The starting design is an 83-residue minibinder that lays its third helix across the C-terminal helices of its target, a leucine rich repeat variant from Actinomycetes.

Target sequence: MDTPPDVLERLVRAHGDVTHIRPLLVEHPNFPRHALRTLVDEPSPHVQRLALQDLELPVTALQRLAAASESSLRRGVARHPKITDVLLEQLLSDPDFYVADAAAANPALRPIRMYQILADANL

Starting design: MSKKEREKEIKERTPRAFKVFPDRTEEVEDDAEVDRLFAEFLKELAAEMGGESEEERKLARWHAMPLFTLYKRLREWERKLRQ

Predicted structure:
């Protein structure tokens, strides 16, 4: 309760790639939630991934993270509740099968598409 | 045997589960039994696609993982529609 919001933000940027404490920082009540989306610009994929906790993350940020070389970032986009149909279809074909499986599990994937995918596999 | 020839053999030996699953689902109302049958089918598919090497077997299991996820989700969605 005592930690100022700007201190929490600075700690995430400074230490976000070091320990498991970064979820504790962004889950702290004082963490400035509007700052989450700005983390996409950080150099560390571990810090960038925290931006995906913003449920209103702009589509341009989702697109950027969906094209990232780090599969963990692409997997995070595949799990995002507000993923677009275009990005979802892109990630269903991702060469990393953990990313593709995350896309298959996303509630935004429409049932008609799920039927079509199974039919195409002769299932 | 070439990779292409192996893939053709796997495809030809793949059961036609989709037609069976829709029919089985209509005739089998026990969700647990339908899940068991689909998991058994995926296990058979992975074994047949795995070929003669462990690497080929691992690849077949990984190809099946997203399909199993979709199958489970569609079963849940269909169950909710019947409520």
């Amino acid at each position: 309760m005592d930690t100022p919001p700007d201190v929490l933000e600075r700690l995430v940027r400074a230490h976000g790639d070091v320990t498991h404490i970064r979820p504790l920082l962004v889950e702290h009540p004082n963490f400035p939630r509007h700052a989450l989306r700005t983390l996409v610009d950080e150099p560390s994929p571990h810090v960038q991934r925290l931006a995906l906790q913003d449920l209103e993350l702009p589509v341009t940020a989702l697109q950027r993270l969906a094209a990232a070389s780090e599969s963990s970032l692409r997997r995070g986009v595949a799990r995002h509740p507000k993923i677009t149909d275009v990005l979802l279809e892109q990630l269903l074909s991702d060469p990393d099968f953990y990313v593709a499986d995350a896309a298959a599990a996303n509630p935004a994937l429409r049932p008609i598409r799920m039927y079509q995918i199974l039919a195409d596999a002769n299932l | 045997m070439s990779k292409k020839e192996r893939e053709k053999e796997i495809k030809e030996r793949t059961p036609r589960a989709f037609k069976v699953f829709p029919d089985r689902t209509e005739e089998v109302e026990d969700d647990a039994e339908v899940d068991r049958l689909f998991a058994e089918f995926l296990k058979e598919l992975a074994a047949e696609m795995g070929g003669e090497s462990e690497e080929e077997r691992k690849l077949a299991r990984w190809h099946a993982m997203p399909l199993f996820t979709l199958y489970k989700r569609l079963r849940e969605w269909e169950r909710k529609l019947r409520q």

Along binder helix 3, Trp62, Met65 and Pro66 cover the target's Phe97, Tyr98 and Asp101. Thr69, Leu70 and Arg73 surround target Ala104, while Leu74, Trp77 and Glu78 meet target Tyr115. Helices 1 and 2 touch the target's last residue, Leu123. Throughout, residues numbered above 83 belong to the target and the others to the binder.

All structures and outcomes here come from computation, with none measured in the laboratory. Each trial is compared with the working design, the best one up to that point.

## Trial 1

Problem: What does L67W do in binder helix 3?

Solution: The modelled interaction gets weaker. Leu67 fits among target Leu118, Ala121 and Leu123. The variant cannot be placed reliably, but tryptophan is probably too bulky for that space.

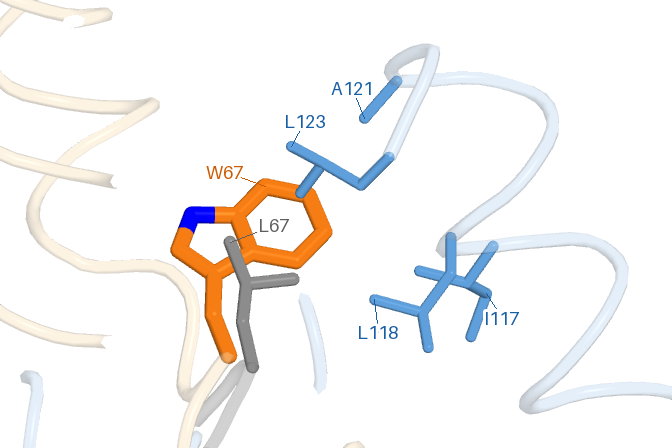
L67W beside target Ile117, Leu118, Ala121 and Leu123, with the old side chain gray, the new one orange and target residues blue. Each close-up shows one of several predicted models, with close polar atoms joined by dashes; a bond that most other predictions lack is treated as absent in the text.

## Trial 2

Problem: How does T69Y, midway along helix 3, fare?

Solution: Predicted binding is reduced. Thr69 hydrogen-bonds to target Asp101 and rests against Ala104 and Ala105. Tyrosine's contacts are uncertain, though a rigid ring may be hard to fit so near the target helix.

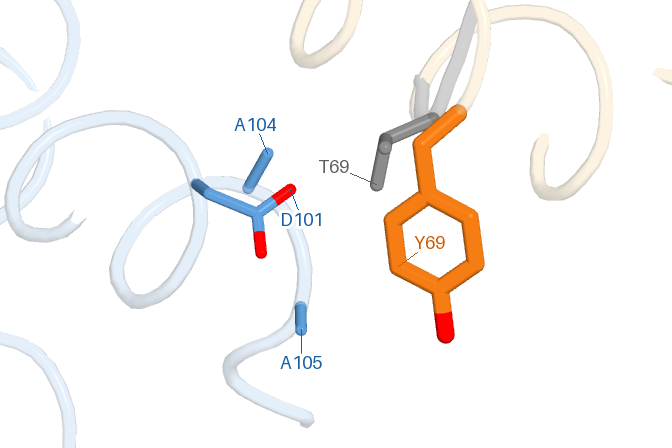
T69Y with target Asp101, Ala104 and Ala105.

## Trial 3

Problem: What follows when P66D puts an acid in helix 3?

Solution: The replacement is predicted to be deleterious. Pro66 lies against target Asp101, so repulsion between two carboxylates is a plausible cause, although there is no trustworthy model of the variant complex.

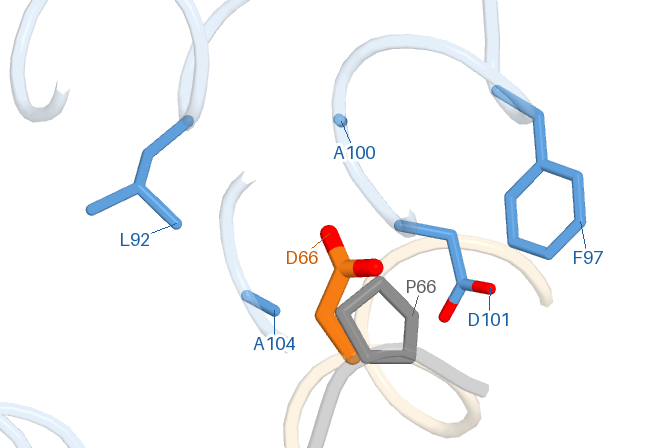
P66D near target Phe97, Ala100, Asp101 and Ala104.

## Trial 4

Problem: What comes of pairing W62Y with R73F?

Solution: The modelled interface deteriorates. Trp62 covers target Phe97 and Tyr98, while Arg73 hydrogen-bonds to the backbone of Ala104 and Asn106, which a phenylalanine side chain cannot do. With the new arrangement unresolved, either replacement could be responsible.

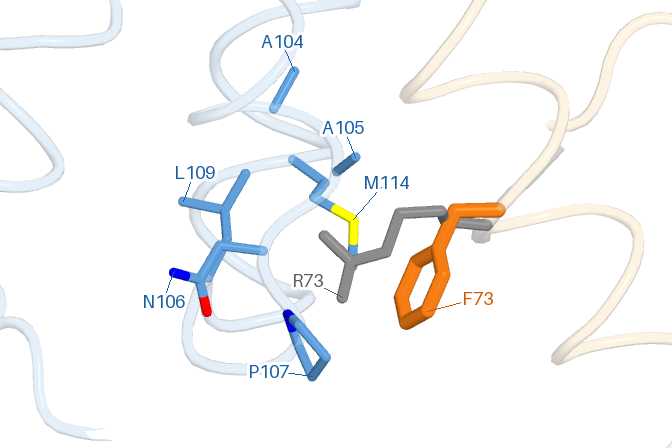
R73F beside target Ala104, Ala105, Asn106 and Met114.

## Trial 5

Problem: How does the design respond to W62E with P66L?

Solution: Predicted binding is improved, and both replacements enter the working design. Where proline touched only target Asp101, Leu66 also reaches Ala100 and Ala104. Glu62 keeps the contact with Phe97 but gives up Tyr98. Binder Met65 loses Tyr98 and Asp101, and Arg16 gains Leu123. Leucine's wider nonpolar reach and suitability for a helix may outweigh the losses, but its effect is not isolated.

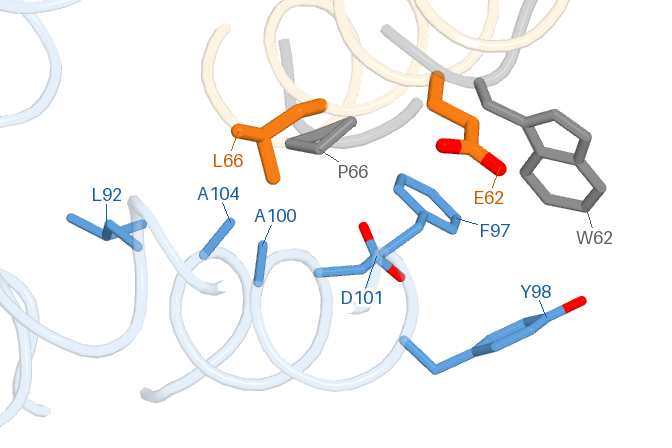
P66L and W62E with target Phe97, Tyr98, Ala100, Asp101 and Ala104.

## Trial 6

Problem: What is the effect of K19E in helix 1 plus M65L in helix 3?

Solution: The pair is predicted to be neutral and is not kept. Neither lysine nor glutamate at 19 has a lasting target contact here. Leu65 leans on target Phe97 as methionine does, suggesting that either nonpolar side chain serves.

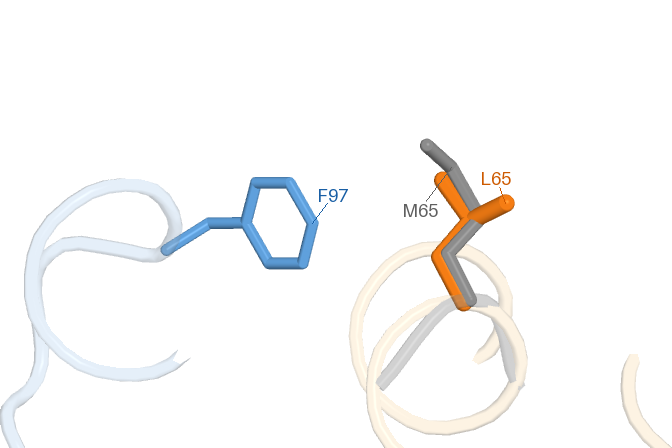
M65L beside target Phe97.

## Trial 7

Problem: What happens with R16Q and L66A together?

Solution: The modelled interaction gets much weaker, and the binder's placement becomes uncertain. In the working design, Arg16 touches target Leu123 and Leu66 spans Ala100, Asp101 and Ala104. Alanine is probably too short to cover that patch, though Gln16 may contribute.

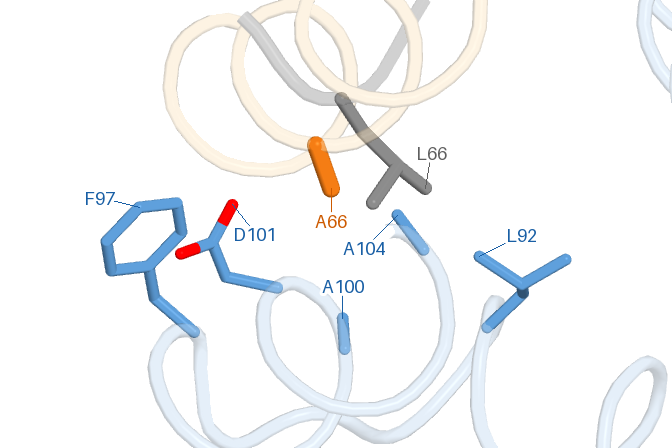
L66A near target Phe97, Ala100, Asp101 and Ala104.

## Trial 8

Problem: What does R16H do by itself in helix 1?

Solution: Predicted binding is essentially unchanged, so Arg16 stays. Histidine loses arginine's contact with target Leu123 at no evident cost. That points, indirectly, to L66A as the main liability in trial 7.

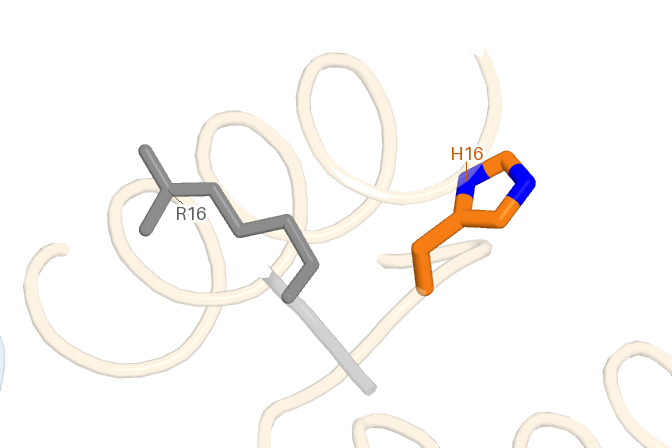
R16H, with the old binder laid onto the new pose and no target residue near enough to draw.

## Trial 9

Problem: How do two nonpolar replacements, R16L and T69M, fare?

Solution: The modelled interface holds about steady, and neither is carried forward. Leu16 touches target Leu118 instead of Leu123, and binder Leu67 also loses Leu123. Met69 gives up the hydrogen bond to Asp101 but lies against Ala104 and Ala105, so nonpolar contact may compensate.

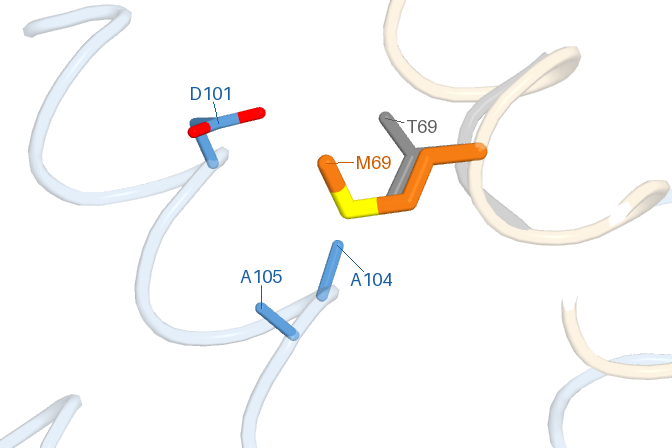
T69M with target Asp101, Ala104 and Ala105.

## Trial 10

Problem: What results from T14M in helix 1 with L70I in helix 3?

Solution: The modelled interaction gets stronger, and both are kept. Ile70 retains target Ala104, Met114 and Ile117 and adds Leu118, which Leu70 no longer reached in the working design. Binder Tyr71 also gains Leu118, while Phe18 and Pro22 take over from Arg16 and Phe41 against Leu123. Isoleucine's shape may suit this hydrophobic patch. Neither residue at 14 stays in touch with the target, but an indirect contribution remains possible.

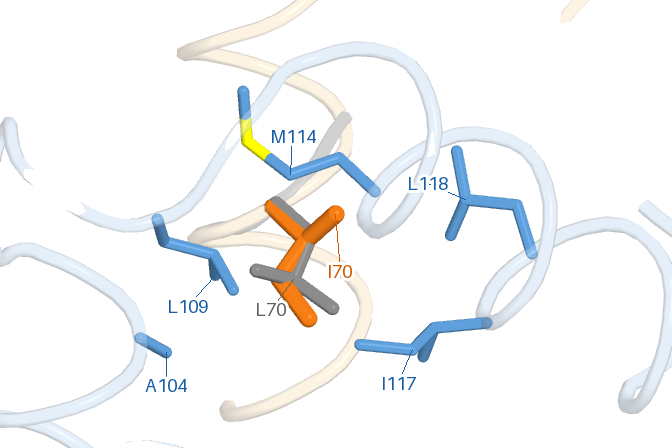
L70I among target Ala104, Leu109, Met114, Ile117 and Leu118.

## Trial 11

Problem: What do I70Q and W77Y do together?

Solution: Predicted binding is sharply reduced, leaving no dependable model of the complex. Glutamine would put a polar amide into the hydrophobic patch that Ile70 fills, and tyrosine offers target Pro111 and Tyr115 a smaller ring than Trp77 does. Both could matter.

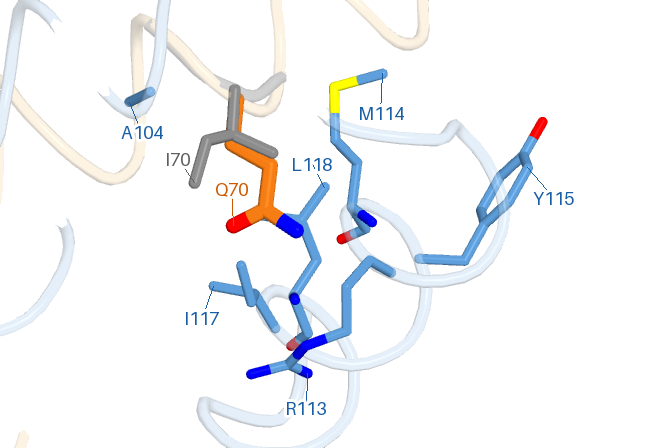
I70Q, laid onto the earlier design's pose, near target Ala104, Met114, Ile117 and Leu118.

## Trial 12

Problem: How does W77L alone, late in helix 3, turn out?

Solution: It is predicted to be deleterious. Trp77 spans target Pro111 and Tyr115, whereas leucine reaches only Pro111. Binder Leu74 loses Pro111, and Phe18 and Pro22 lose Leu123 as Phe41 regains it. The broad indole ring seems to help seat this end of the helix.

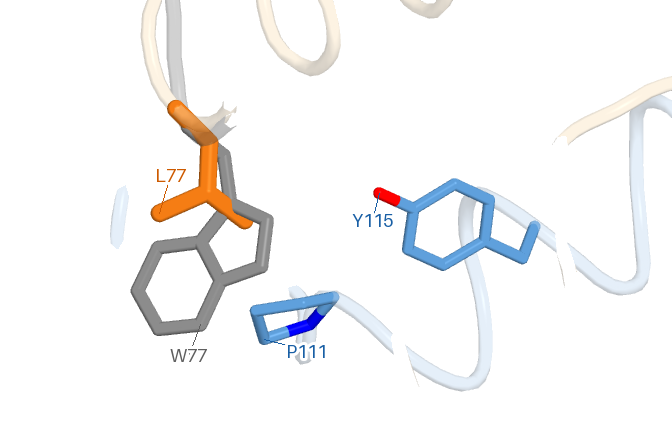
W77L beside target Pro111 and Tyr115.

## Trial 13

Problem: What is the effect of P15N in helix 1?

Solution: The modelled interface improves, and Asn15 joins the working design. It touches target Ala121, where proline had no persistent partner. Binder Lys19 gains Leu123, although Pro22 loses it and Leu67 loses Leu118 and Ala121. Removing proline may let helix 1 settle more favorably against the target's C-terminal end.

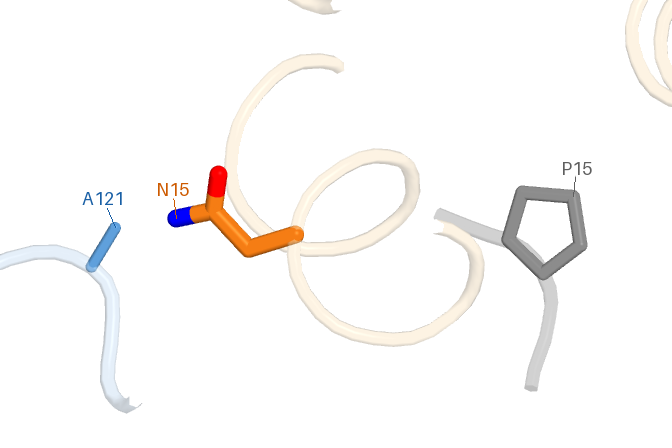
P15N near target Ala121, with the old binder laid onto the new pose.

## Trial 14

Problem: What happens when T69R adds a positive charge?

Solution: Predicted binding is about the same, so Thr69 remains. Arginine trades the hydrogen bond to target Asp101 for a salt bridge and still touches Ala104 and Ala105. Binder Leu66 loses its packing against Asp101, as does Glu78 against Tyr115, perhaps cancelling any gain.

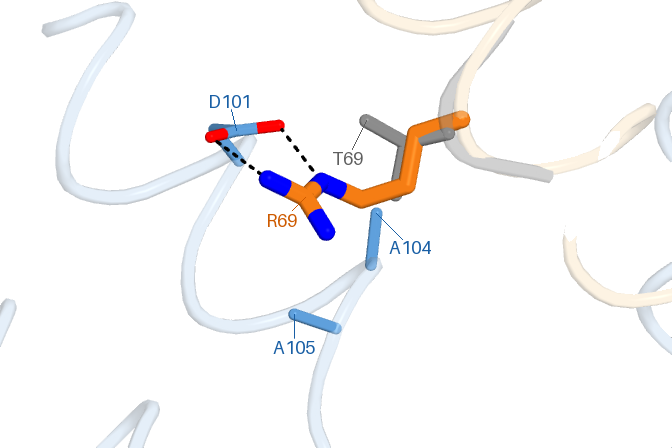
T69R with target Asp101, Ala104 and Ala105.

## Trial 15

Problem: How does the pair R73T and E78W fare?

Solution: The modelled interaction gets weaker. Arg73 hydrogen-bonds to the backbone of target Ala104, Asn106 and Leu109, and the shorter threonine keeps only the bond to Ala104. Trp78 preserves glutamate's hydrogen bond and packing with Tyr115. Lost reach at 73 is therefore the likelier cause, though contacts also shift elsewhere.

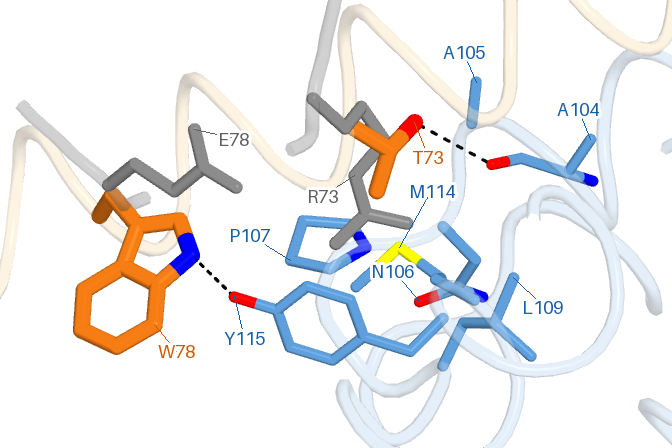
R73T and E78W with target Ala104, Asn106, Leu109, Met114 and Tyr115.

## Trial 16

Problem: What comes of N15V with R73D?

Solution: The combination is predicted to be strongly deleterious, and its contacts cannot be assigned. Aspartate cannot donate the hydrogen bonds that Arg73 gives the target backbone, and it may repel the carbonyl oxygens there. Valine could also disturb Asn15's site against target Ala121.

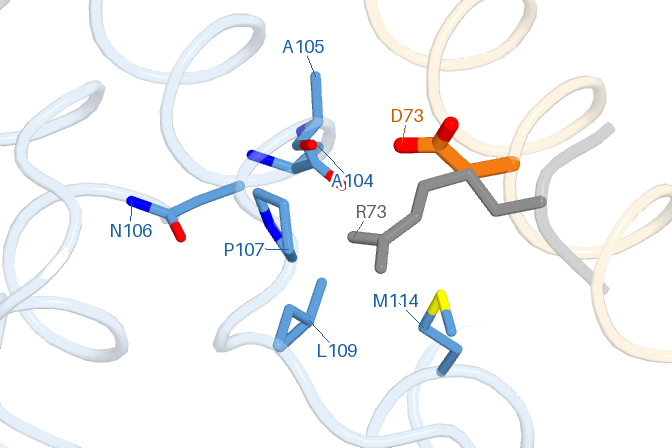
R73D, laid onto the earlier design's pose, near target Ala104, Asn106, Leu109 and Met114.

## Trial 17

Problem: What follows from N15L with T69V?

Solution: The modelled interface deteriorates greatly. Leu15 loses target Ala121, and binder Phe18 and Lys19 let go of Leu123. Val69 keeps Ala104 but loses Ala105 and the hydrogen bond to Asp101. Trial 9 tolerated losing that bond, so the cause may be loosening of helix 1, valine's inability to compensate as methionine might, or both.

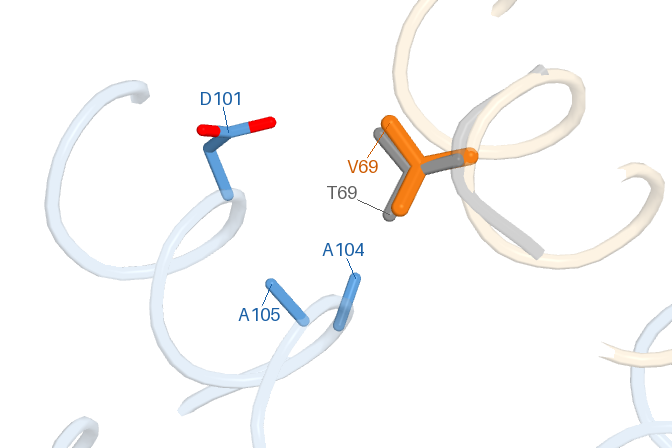
T69V with target Asp101, Ala104 and Ala105.

## Trial 18

Problem: What does P22K do in helix 1?

Solution: The replacement is predicted to be beneficial and is kept. Pro22 has no stable target contact in the working design, whereas Lys22 hydrogen-bonds to the backbone of target Leu123. A long side chain ending in an amino group plausibly suits the exposed oxygens at the chain's end.

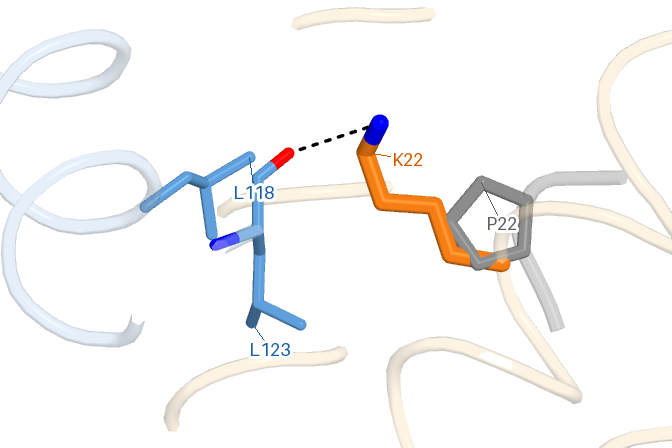
P22K beside target Leu118 and Leu123.

## What this target wants

The overall best design carries T14M, P15N, P22K, W62E, P66L and L70I. Its predicted binding is greatly improved over the start, and its interface is modelled with confidence.

Final design: MSKKEREKEIKERMNRAFKVFKDRTEEVEDDAEVDRLFAEFLKELAAEMGGESEEERKLAREHAMLLFTIYKRLREWERKLRQ

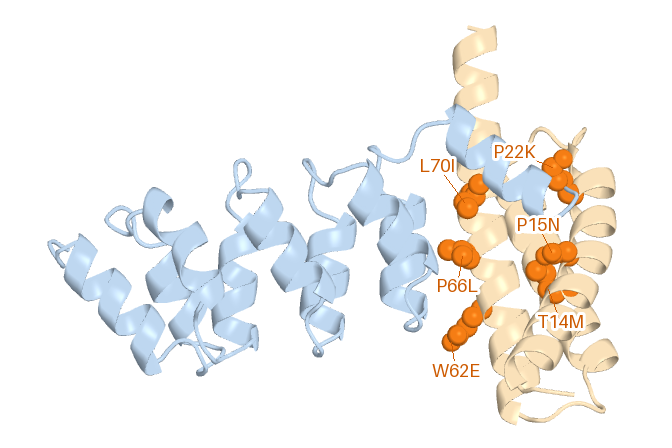
The whole final complex, with the target pale blue, the binder pale orange and side chains that differ from the start as orange spheres.

The predictions favor a binder helix with a well-fitted nonpolar face: leucine at 66 over target Ala100 and Asp101, leucine at 67 by Leu123, isoleucine at 70 among Ala104, Met114, Ile117 and Leu118, and Leu74 and a broad Trp77 over Pro111 and Tyr115. Polar contacts flank that face, with a long donor, Arg73, reaching the target backbone, Thr69 bonding to Asp101 and Glu78 to Tyr115. The preferences for Leu66, Ile70 and Arg73 rest on paired replacements and are less certain. In helix 1, the predictions favor asparagine at 15 and lysine at 22, which join Phe18 and Lys19 around the target's C-terminal end.

Binder positions 16 and 65 appear tolerant, and 69 seems to accept flexible methionine or arginine. The predictions disfavor bulky rings at 67 and 69, an acid at 66 and leucine at 77. On the evidence of pairs, they also argue against alanine at 66, a polar residue at 70, valine at 69, valine or leucine at 15, and giving up arginine at 73.